# Tuning a nanobody against a Fretibacterium DUF1980 protein

The starting design is a nanobody that leans mainly on its CDR3 loop to sit against the target, a DUF1980 domain-containing protein from Fretibacterium. Every structure and binding outcome here comes from computation, not experiment.

Target: MKRMCAALWSLSLFFVAATASAAADGKPDYVIRENFFVGMITDIFMNMSDYEGKTLRYEGFVLPISEEDFGEGPEKFAVVRIATCCGPDDVPIGFACIWNEIPPEDTWVRVTGVLRNRKLESGEEYPYLEVRELEKPAKRGKQKVAM

Starting nanobody: DVQLVESGGGLVQAGGSLRVSCAASGRTFSTYVYGWFRQAPGKEREFVAAIKTSGDSTYYADSVKGRFTISRDSAKNTVYLQMNSLKPEDTAVYYCAANKAPSFIPVGRESQYSYWGQGTQVTVSS

Here is the predicted structure of the unmutated complex.
Amino acid sequence: MKRMCAALWSLSLFFVAATASAAADGKPDYVIRENFFVGMITDIFMNMSDYEGKTLRYEGFVLPISEEDFGEGPEKFAVVRIATCCGPDDVPIGFACIWNEIPPEDTWVRVTGVLRNRKLESGEEYPYLEVRELEKPAKRGKQKVAM
Amino acid sequence: DVQLVESGGGLVQAGGSLRVSCAASGRTFSTYVYGWFRQAPGKEREFVAAIKTSGDSTYYADSVKGRFTISRDSAKNTVYLQMNSLKPEDTAVYYCAANKAPSFIPVGRESQYSYWGQGTQVTVSS
Repeated sequence: MKRMCAALWSLSLFFVAATASAAADGKPDYVIRENFFVGMITDIFMNMSDYEGKTLRYEGFVLPISEEDFGEGPEKFAVVRIATCCGPDDVPIGFACIWNEIPPEDTWVRVTGVLRNRKLESGEEYPYLEVRELEKPAKRGKQKVAM
Repeated sequence: DVQLVESGGGLVQAGGSLRVSCAASGRTFSTYVYGWFRQAPGKEREFVAAIKTSGDSTYYADSVKGRFTISRDSAKNTVYLQMNSLKPEDTAVYYCAANKAPSFIPVGRESQYSYWGQGTQVTVSS
């Protein structure tokens, strides 16, 4: 626990720098940058009450969500990058999304949306992105990111 | 790189109690969540309980709330499932599971977990 808090504290310092964007096209509260992708998203999952209702923007590829993986719900895809920590244990990290359409799998997108929480039967508070804008940028970013 | 070994299963009468344990080894300090699942004969494996390593937040399936308690001892790298007021319906192989990073998949889903133990049998007789 204390090691996780110390690591989050260190990553939180970098997170402050990532929030400098005041874009006219949606005024996101946070832009999740490539260099701090895993750390920022981990901080959000661990501190959801600090982020609920905030607008996030980030890039990743589309990964469809099945009912087998997620259960019943309106979140039909996620926008993710692959976190590489310690060799072959690659993990998709990002947010489940609610949008009017499911983009094709592996499409590289820039998603902007509002972070919401809902409580599952287990008691877990589950963060998801209410998408406001989904764009296909001209260039694909790094699919794999370091922790 | 995380290895999980369950122990403590056995035969117990309905209404009784049993504690199962999951010994974790390897890179345990980077683990995000531990979970317990169970599988009865002829049924799909189902979620029982989970504990996140940050703050030791706990989560339970409705069928076990109030009867089961998940906990962990970080000094021993061990996760426990204390099972009280056991019912014949609790008869199953109990599996320990873990994952190293947060996922968009809820903690009650098998696909959240990359690491699994071999399981321990719990039998509740009437």

Numbering runs sequentially along each chain, without an antibody scheme. In CDR3, Phe104 nestles among the target's Leu63, Ile65, Ala78, Val80 and Pro92. Nearby, binder Pro102 rests on target Thr42 and Phe45, and binder Pro106 on target Phe70, Leu120 and Tyr126. From CDR2, Lys52 forms a salt bridge with target Glu124.

Each round makes substitutions in the best nanobody so far, the incumbent, and is judged against it.

## What comes of phenylalanine 29 to serine, threonine 31 to isoleucine and glycine 55 to arginine?

The set is predicted to be harmless but no help, so the starting design stays. Positions 29 and 31 have no lasting contact with the target before or after, and the new arginine only grazes target Ser49.

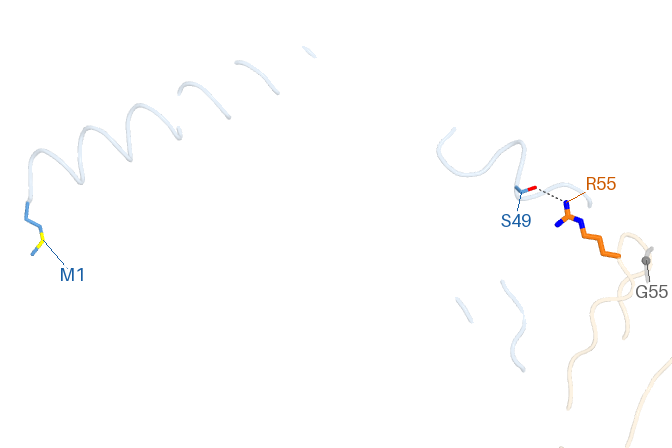
Glycine 55 to arginine, with the old residue gray, the new one orange, and target Met1 and Ser49 blue. Dashes in these pictures mark polar contacts in a single prediction; only those that persist from model to model count as bonds in the text.

## How do alanine 101 to leucine, valine 107 to threonine and serine 114 to asparagine fare?

They are predicted to improve binding, and all three carry forward. Where alanine only brushed target Val91, leucine reaches target Val38 and Met147, plausibly burying more hydrophobic surface. Thr107 keeps the backbone hydrogen bond to target Glu124 and adds one through its hydroxyl, while Asn114 makes only light contact. No substitution can claim the gain alone.

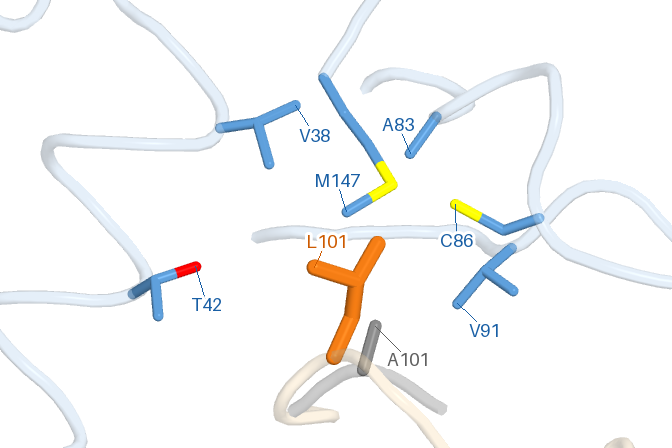
Alanine 101 to leucine, with target Val38, Val91 and Met147.

## What about threonine 31 to isoleucine, serine 54 to alanine and asparagine 114 to alanine?

This round ranks about the same, leaving the incumbent in place. Ala54 lies against target Met46 just as serine did, suggesting that the hydroxyl is dispensable. Position 31 stays off the interface, and 114 remains at its fringe.

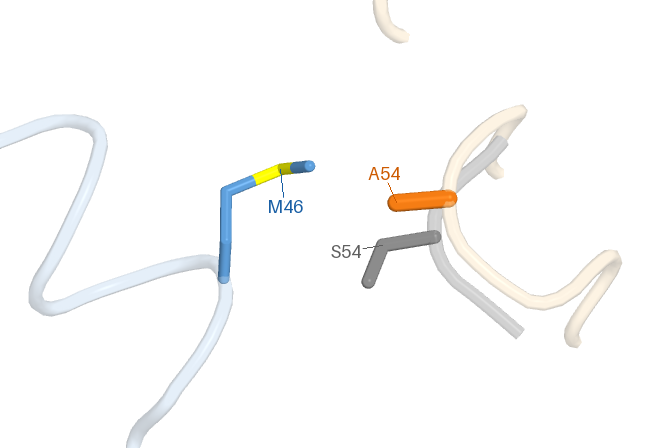
Serine 54 to alanine, with target Met46.

## What follows from proline 102 to methionine, proline 106 to threonine, serine 111 to histidine and asparagine 114 to valine?

The calculation strongly disfavors them, and the incumbent stands. Pro102 had covered target Thr42, Phe45 and Ile93, while the other proline lay on target Phe70 and Leu120. The variant cannot be placed reliably, so its contacts are unknown. Because proline restricts the backbone, replacing both may cost the loop its shape as well as its packing.

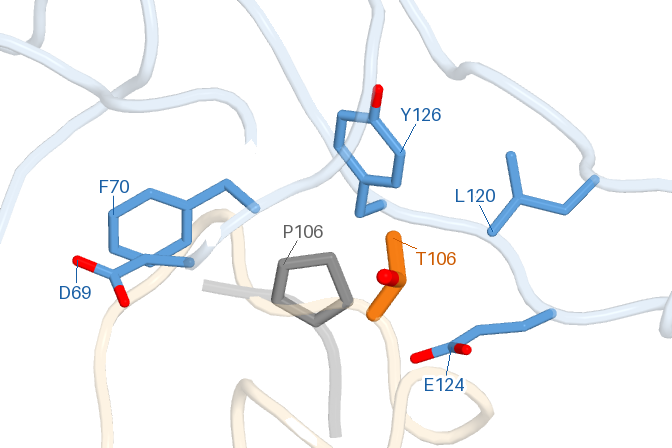
Proline 106 to threonine, with target Phe70, Leu120 and Tyr126.

## Where do serine 54 to methionine, leucine 101 to valine and proline 106 to arginine lead?

They are expected to hurt and are dropped. The shorter Val101 meets target Val91 and Met147 but misses Val38. Arg106 retains proline's packing partners and adds hydrogen bonds to the target backbone at Glu68 and Asp69, yet binder Phe104 loses its backbone bond to target Tyr126. Met54 still touches target Met46, though binder Tyr32 no longer does. The losses apparently outweigh the new bonds.

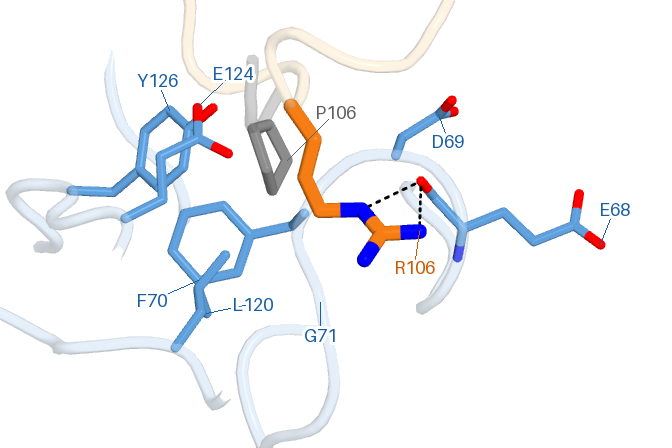
Proline 106 to arginine, with target Glu68, Asp69, Phe70 and Leu120.

## What happens with glycine 55 to lysine and lysine 100 to histidine?

The pair is favored by the calculation and joins the incumbent. His100 settles against target Met147, where lysine had no stable partner, and Lys55 skims target Met46. Extra coverage of these methionines may explain the gain, even as binder Asp62 comes near the like-charged target Glu121.

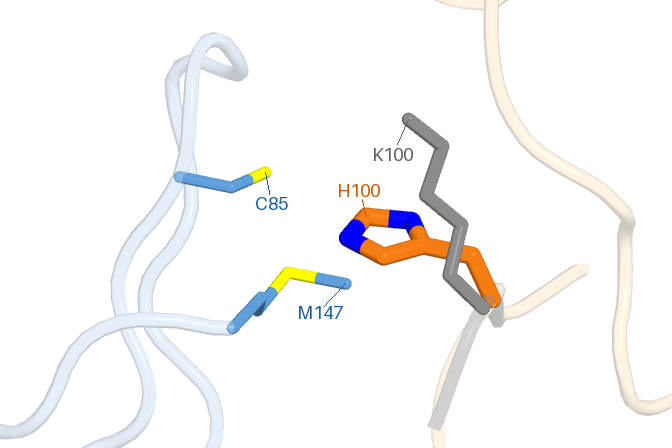
Lysine 100 to histidine, with target Cys85 and Met147.

## How about serine 54 to glycine, serine 103 to tryptophan, phenylalanine 104 to leucine and threonine 107 to leucine?

The result ranks far worse and is set aside. Leu104 keeps target Ala78, Val80 and Phe95 but gives up Leu63, Ile65 and Pro92, probably underfilling the hydrophobic pocket. Binder Lys52 also loses its salt bridge. New contacts, including Trp103 on target Val91 and a salt bridge from Lys55 to target Asp50, seem poor compensation.

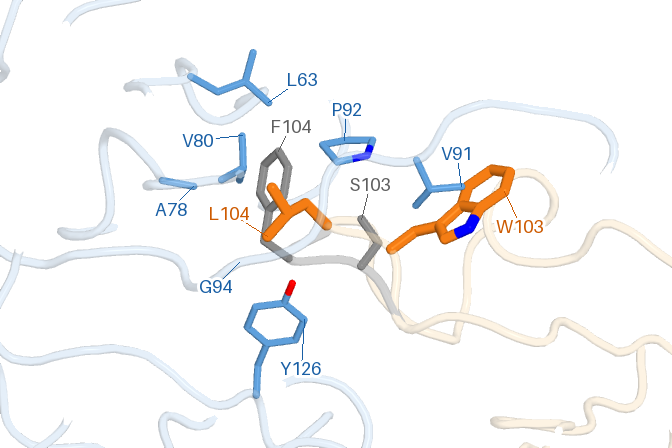
Phenylalanine 104 to leucine and serine 103 to tryptophan, with target Leu63, Val80, Val91 and Pro92.

## What comes of threonine 31 to isoleucine, threonine 107 to valine, glycine 108 to serine and serine 111 to glycine?

Together they are predicted to be helpful, making a new incumbent. The contacts do not explain why. Val107 keeps its backbone bond to target Glu124 but lacks threonine's side-chain bond, and Gly111 gives up a hydrogen bond to target Asp69. Ser108 merely brushes target Ser122, binder Ile31 stays clear, and binder His100 leaves target Met147.

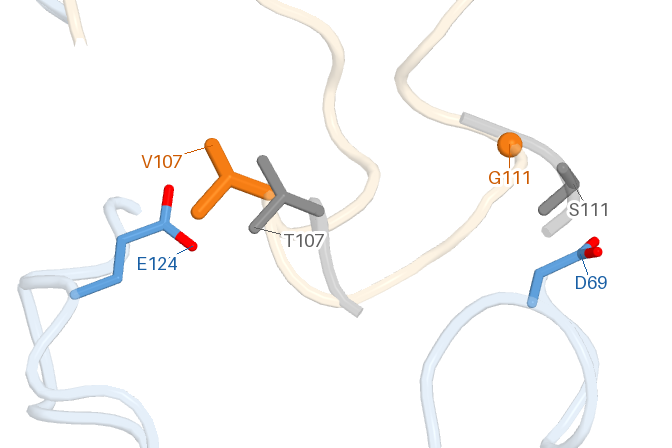
Threonine 107 to valine and serine 111 to glycine, with target Asp69 and Glu124.

## How do lysine 55 to glutamate, histidine 100 to methionine and tyrosine 115 to glutamine fare?

They are predicted to impair binding, so none is kept. The incumbent's Tyr115 both leans on target Asp89 and hydrogen-bonds to it, whereas glutamine meets target Pro88 instead. Glu55 loses lysine's light contacts, while Met100 finds target Cys86. Losing tyrosine's hold is one plausible cost, as is a lost backbone bond between binder Tyr60 and target Ser122.

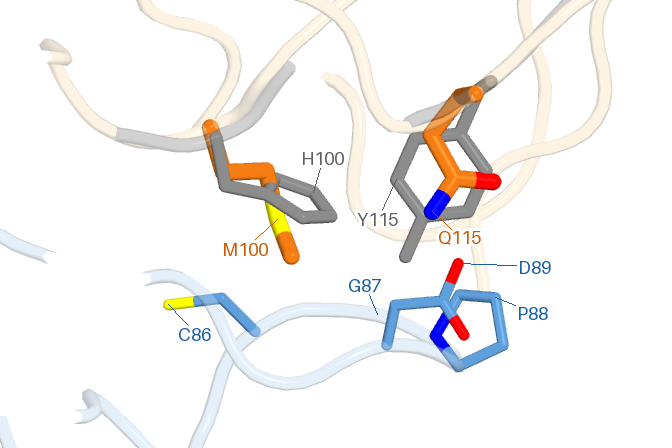
Tyrosine 115 to glutamine and histidine 100 to methionine, with target Cys86, Pro88 and Asp89.

## What about serine 30 to asparagine, tyrosine 59 to phenylalanine, leucine 101 to methionine and asparagine 114 to phenylalanine?

This combination ranks worse, and the incumbent remains. Phe59 preserves tyrosine's packing, and position 30 loses only a glancing touch. Met101, however, trades target Val38 and Met147 for Ala83, hinting that shape matters alongside hydrophobicity. Phe114 spreads over target Pro88, Asp89 and Val91, possibly displacing binder Tyr115, which loses its bond to that aspartate.

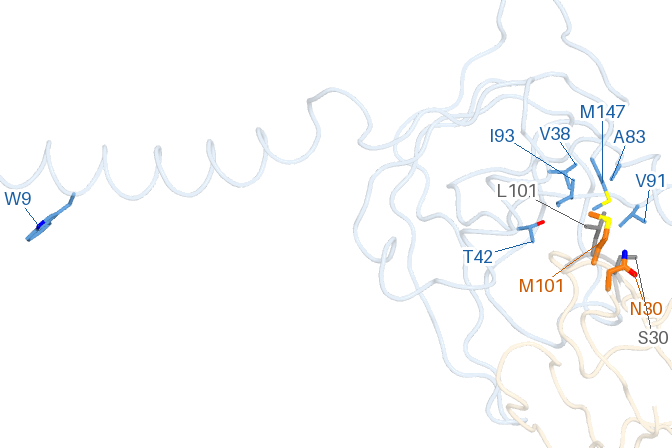
Leucine 101 to methionine and serine 30 to asparagine, with target Trp9, Val38, Ala83 and Met147.

## What happens with lysine 52 to serine and lysine 55 to glycine?

The pair is predicted to be very harmful and is discarded. Lys52 had laid its long side chain against target Glu124 and paired with its negative charge, and serine does neither. Position 55 loses only faint contacts, so the salt bridge is the likelier cause, although binder Tyr115 also lets go of target Asp89.

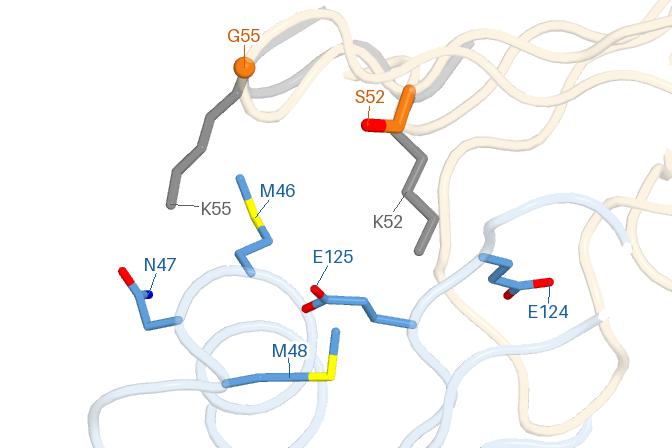
Lysine 52 to serine and lysine 55 to glycine, with target Met46, Asn47 and Glu124.

## Where do leucine 101 to alanine and serine 108 to glycine lead?

These reversions are disfavored by the calculation, so leucine and serine stay. Alanine still meets target Val91 but falls short of Val38 and Met147. Since Gly108 forfeits only a slight touch on target Ser122, the result points toward leucine's reach.

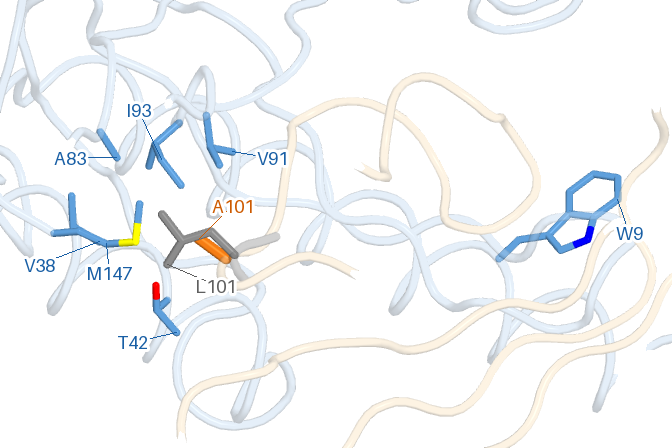
Leucine 101 to alanine, with target Val38, Val91 and Met147.

## What follows from arginine 27 to leucine, proline 102 to methionine, phenylalanine 104 to tyrosine and arginine 109 to tryptophan?

They are expected to hurt badly and are not adopted. The nanobody shifts, with Met102 leaving target Thr42 and Phe45 for Pro92, and binder Leu101 slipping off target Val38 and Met147. Trp109 lacks arginine's hydrogen bond to the backbone of target Glu68, and position 27 parts from target Cys86. Tyr104 retains most pocket contacts, so the damage may lie largely elsewhere.

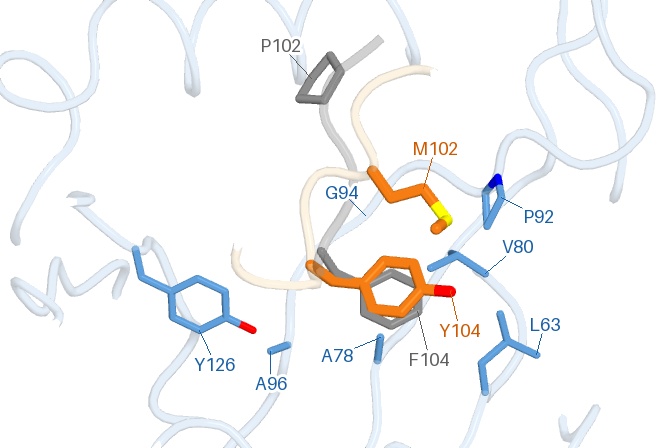
Phenylalanine 104 to tyrosine and proline 102 to methionine, with target Leu63, Val80, Pro92 and Tyr126.

## How about arginine 27 to isoleucine, leucine 101 to aspartate and arginine 109 to tyrosine?

The variant ranks far worse, leaving the incumbent unchanged. Asp101 loses all of leucine's partners, as might be expected of a short, charged side chain facing a hydrophobic patch. Ile27 misses target Cys86. Tyr109 stays engaged, hydrogen-bonding to the target backbone at Phe70 instead of Glu68, which makes it a less obvious culprit.

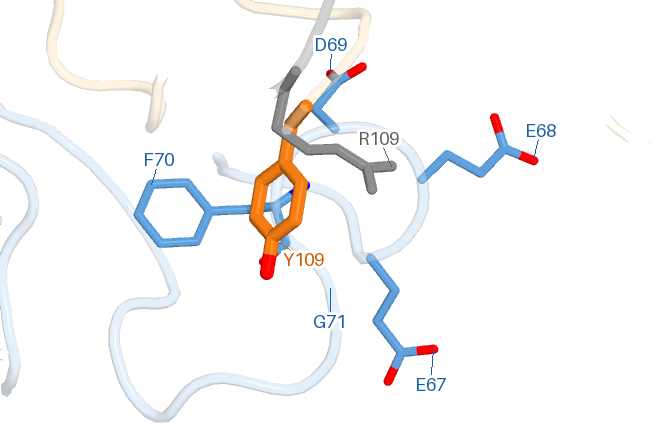
Arginine 109 to tyrosine, with target Glu68, Asp69, Phe70 and Gly71.

## What comes of serine 30 to lysine, isoleucine 105 to leucine, serine 108 to tyrosine and tyrosine 115 to asparagine?

The set is predicted to be harmful and goes no further. Leu105 presses on target Asp69 and Tyr108 bonds to the backbone of target Phe70, but binder Lys30 and Asn115 find no partner. The nanobody also moves, breaking framework hydrogen bonds to target Glu121 and Ser122. Those losses, plus tyrosine's hold on target Asp89, probably exceed the gains.

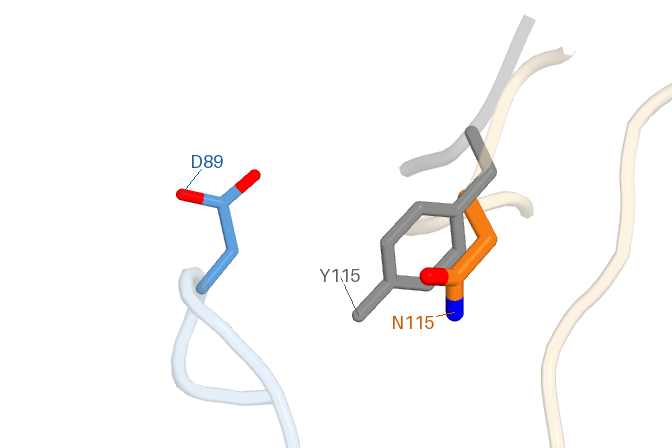
Tyrosine 115 to asparagine, with target Asp89.

## How do phenylalanine 29 to methionine, serine 54 to arginine, tyrosine 59 to glutamine and proline 106 to glutamate fare?

The calculation heavily disfavors them, and the incumbent holds. In an altered pose, Arg54 forms a salt bridge with target Glu75 but approaches the target's like-charged Arg118, and Met29 gains a backbone bond to target Glu125. Meanwhile, Gln59 abandons target Ser122 through Glu124, and binder Glu106 leaves target Phe70, Leu120 and Tyr126. That largely nonpolar surface probably suits a carboxylate poorly.

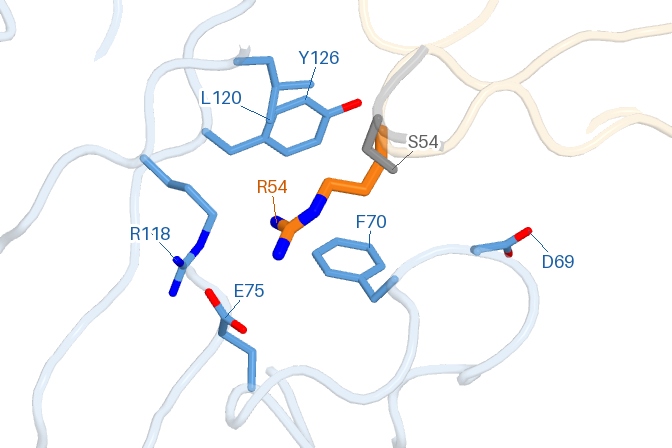
Serine 54 to arginine, with the old binder laid onto the new pose, beside target Glu75, Arg118 and Tyr126.

## The resulting design and what the target wants

The best design comes from round eight and ranks far better than the start. It carries Ile31, Lys55, His100, Leu101, Ser108, Gly111 and Asn114, with position 107 back at valine.

Final nanobody: DVQLVESGGGLVQAGGSLRVSCAASGRTFSIYVYGWFRQAPGKEREFVAAIKTSKDSTYYADSVKGRFTISRDSAKNTVYLQMNSLKPEDTAVYYCAANHLPSFIPVSREGQYNYWGQGTQVTVSS

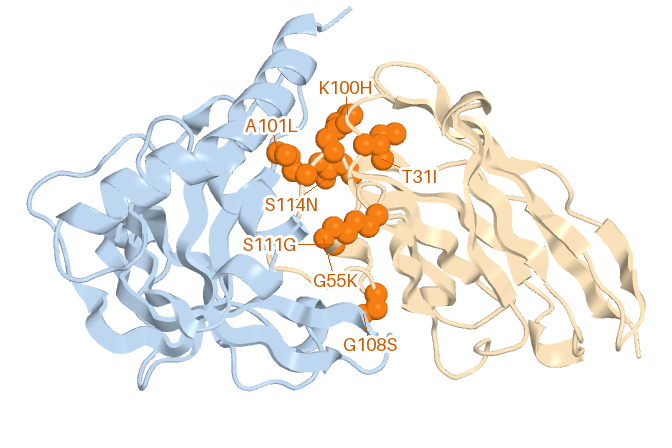
The whole final complex, with the target pale blue, the binder pale orange and side chains that differ from the start as orange spheres.

The predictions favor a hydrophobic CDR3 of a particular shape, though grouped substitutions make each preference an inference. Leucine at 101 spans target Val38, Val91 and Met147. Phenylalanine at 104 fills the pocket around target Leu63 and Val80, flanked by prolines at 102 and 106.

Around that core, they favor lysine at 52 to pair with target Glu124 and tyrosine at 115 to bond with target Asp89. An aromatic ring at 59, framework hydrogen bonds and the backbone of 107 hold the target stretch from Glu121 to Glu124. Arginines at 27 and 109 add contacts whose separate value is untested.

The changes to avoid, by these predictions, are shortening or charging position 101, shrinking 104, replacing the prolines and removing Lys52 or Tyr115. New contacts elsewhere repeatedly fail to make up for those losses.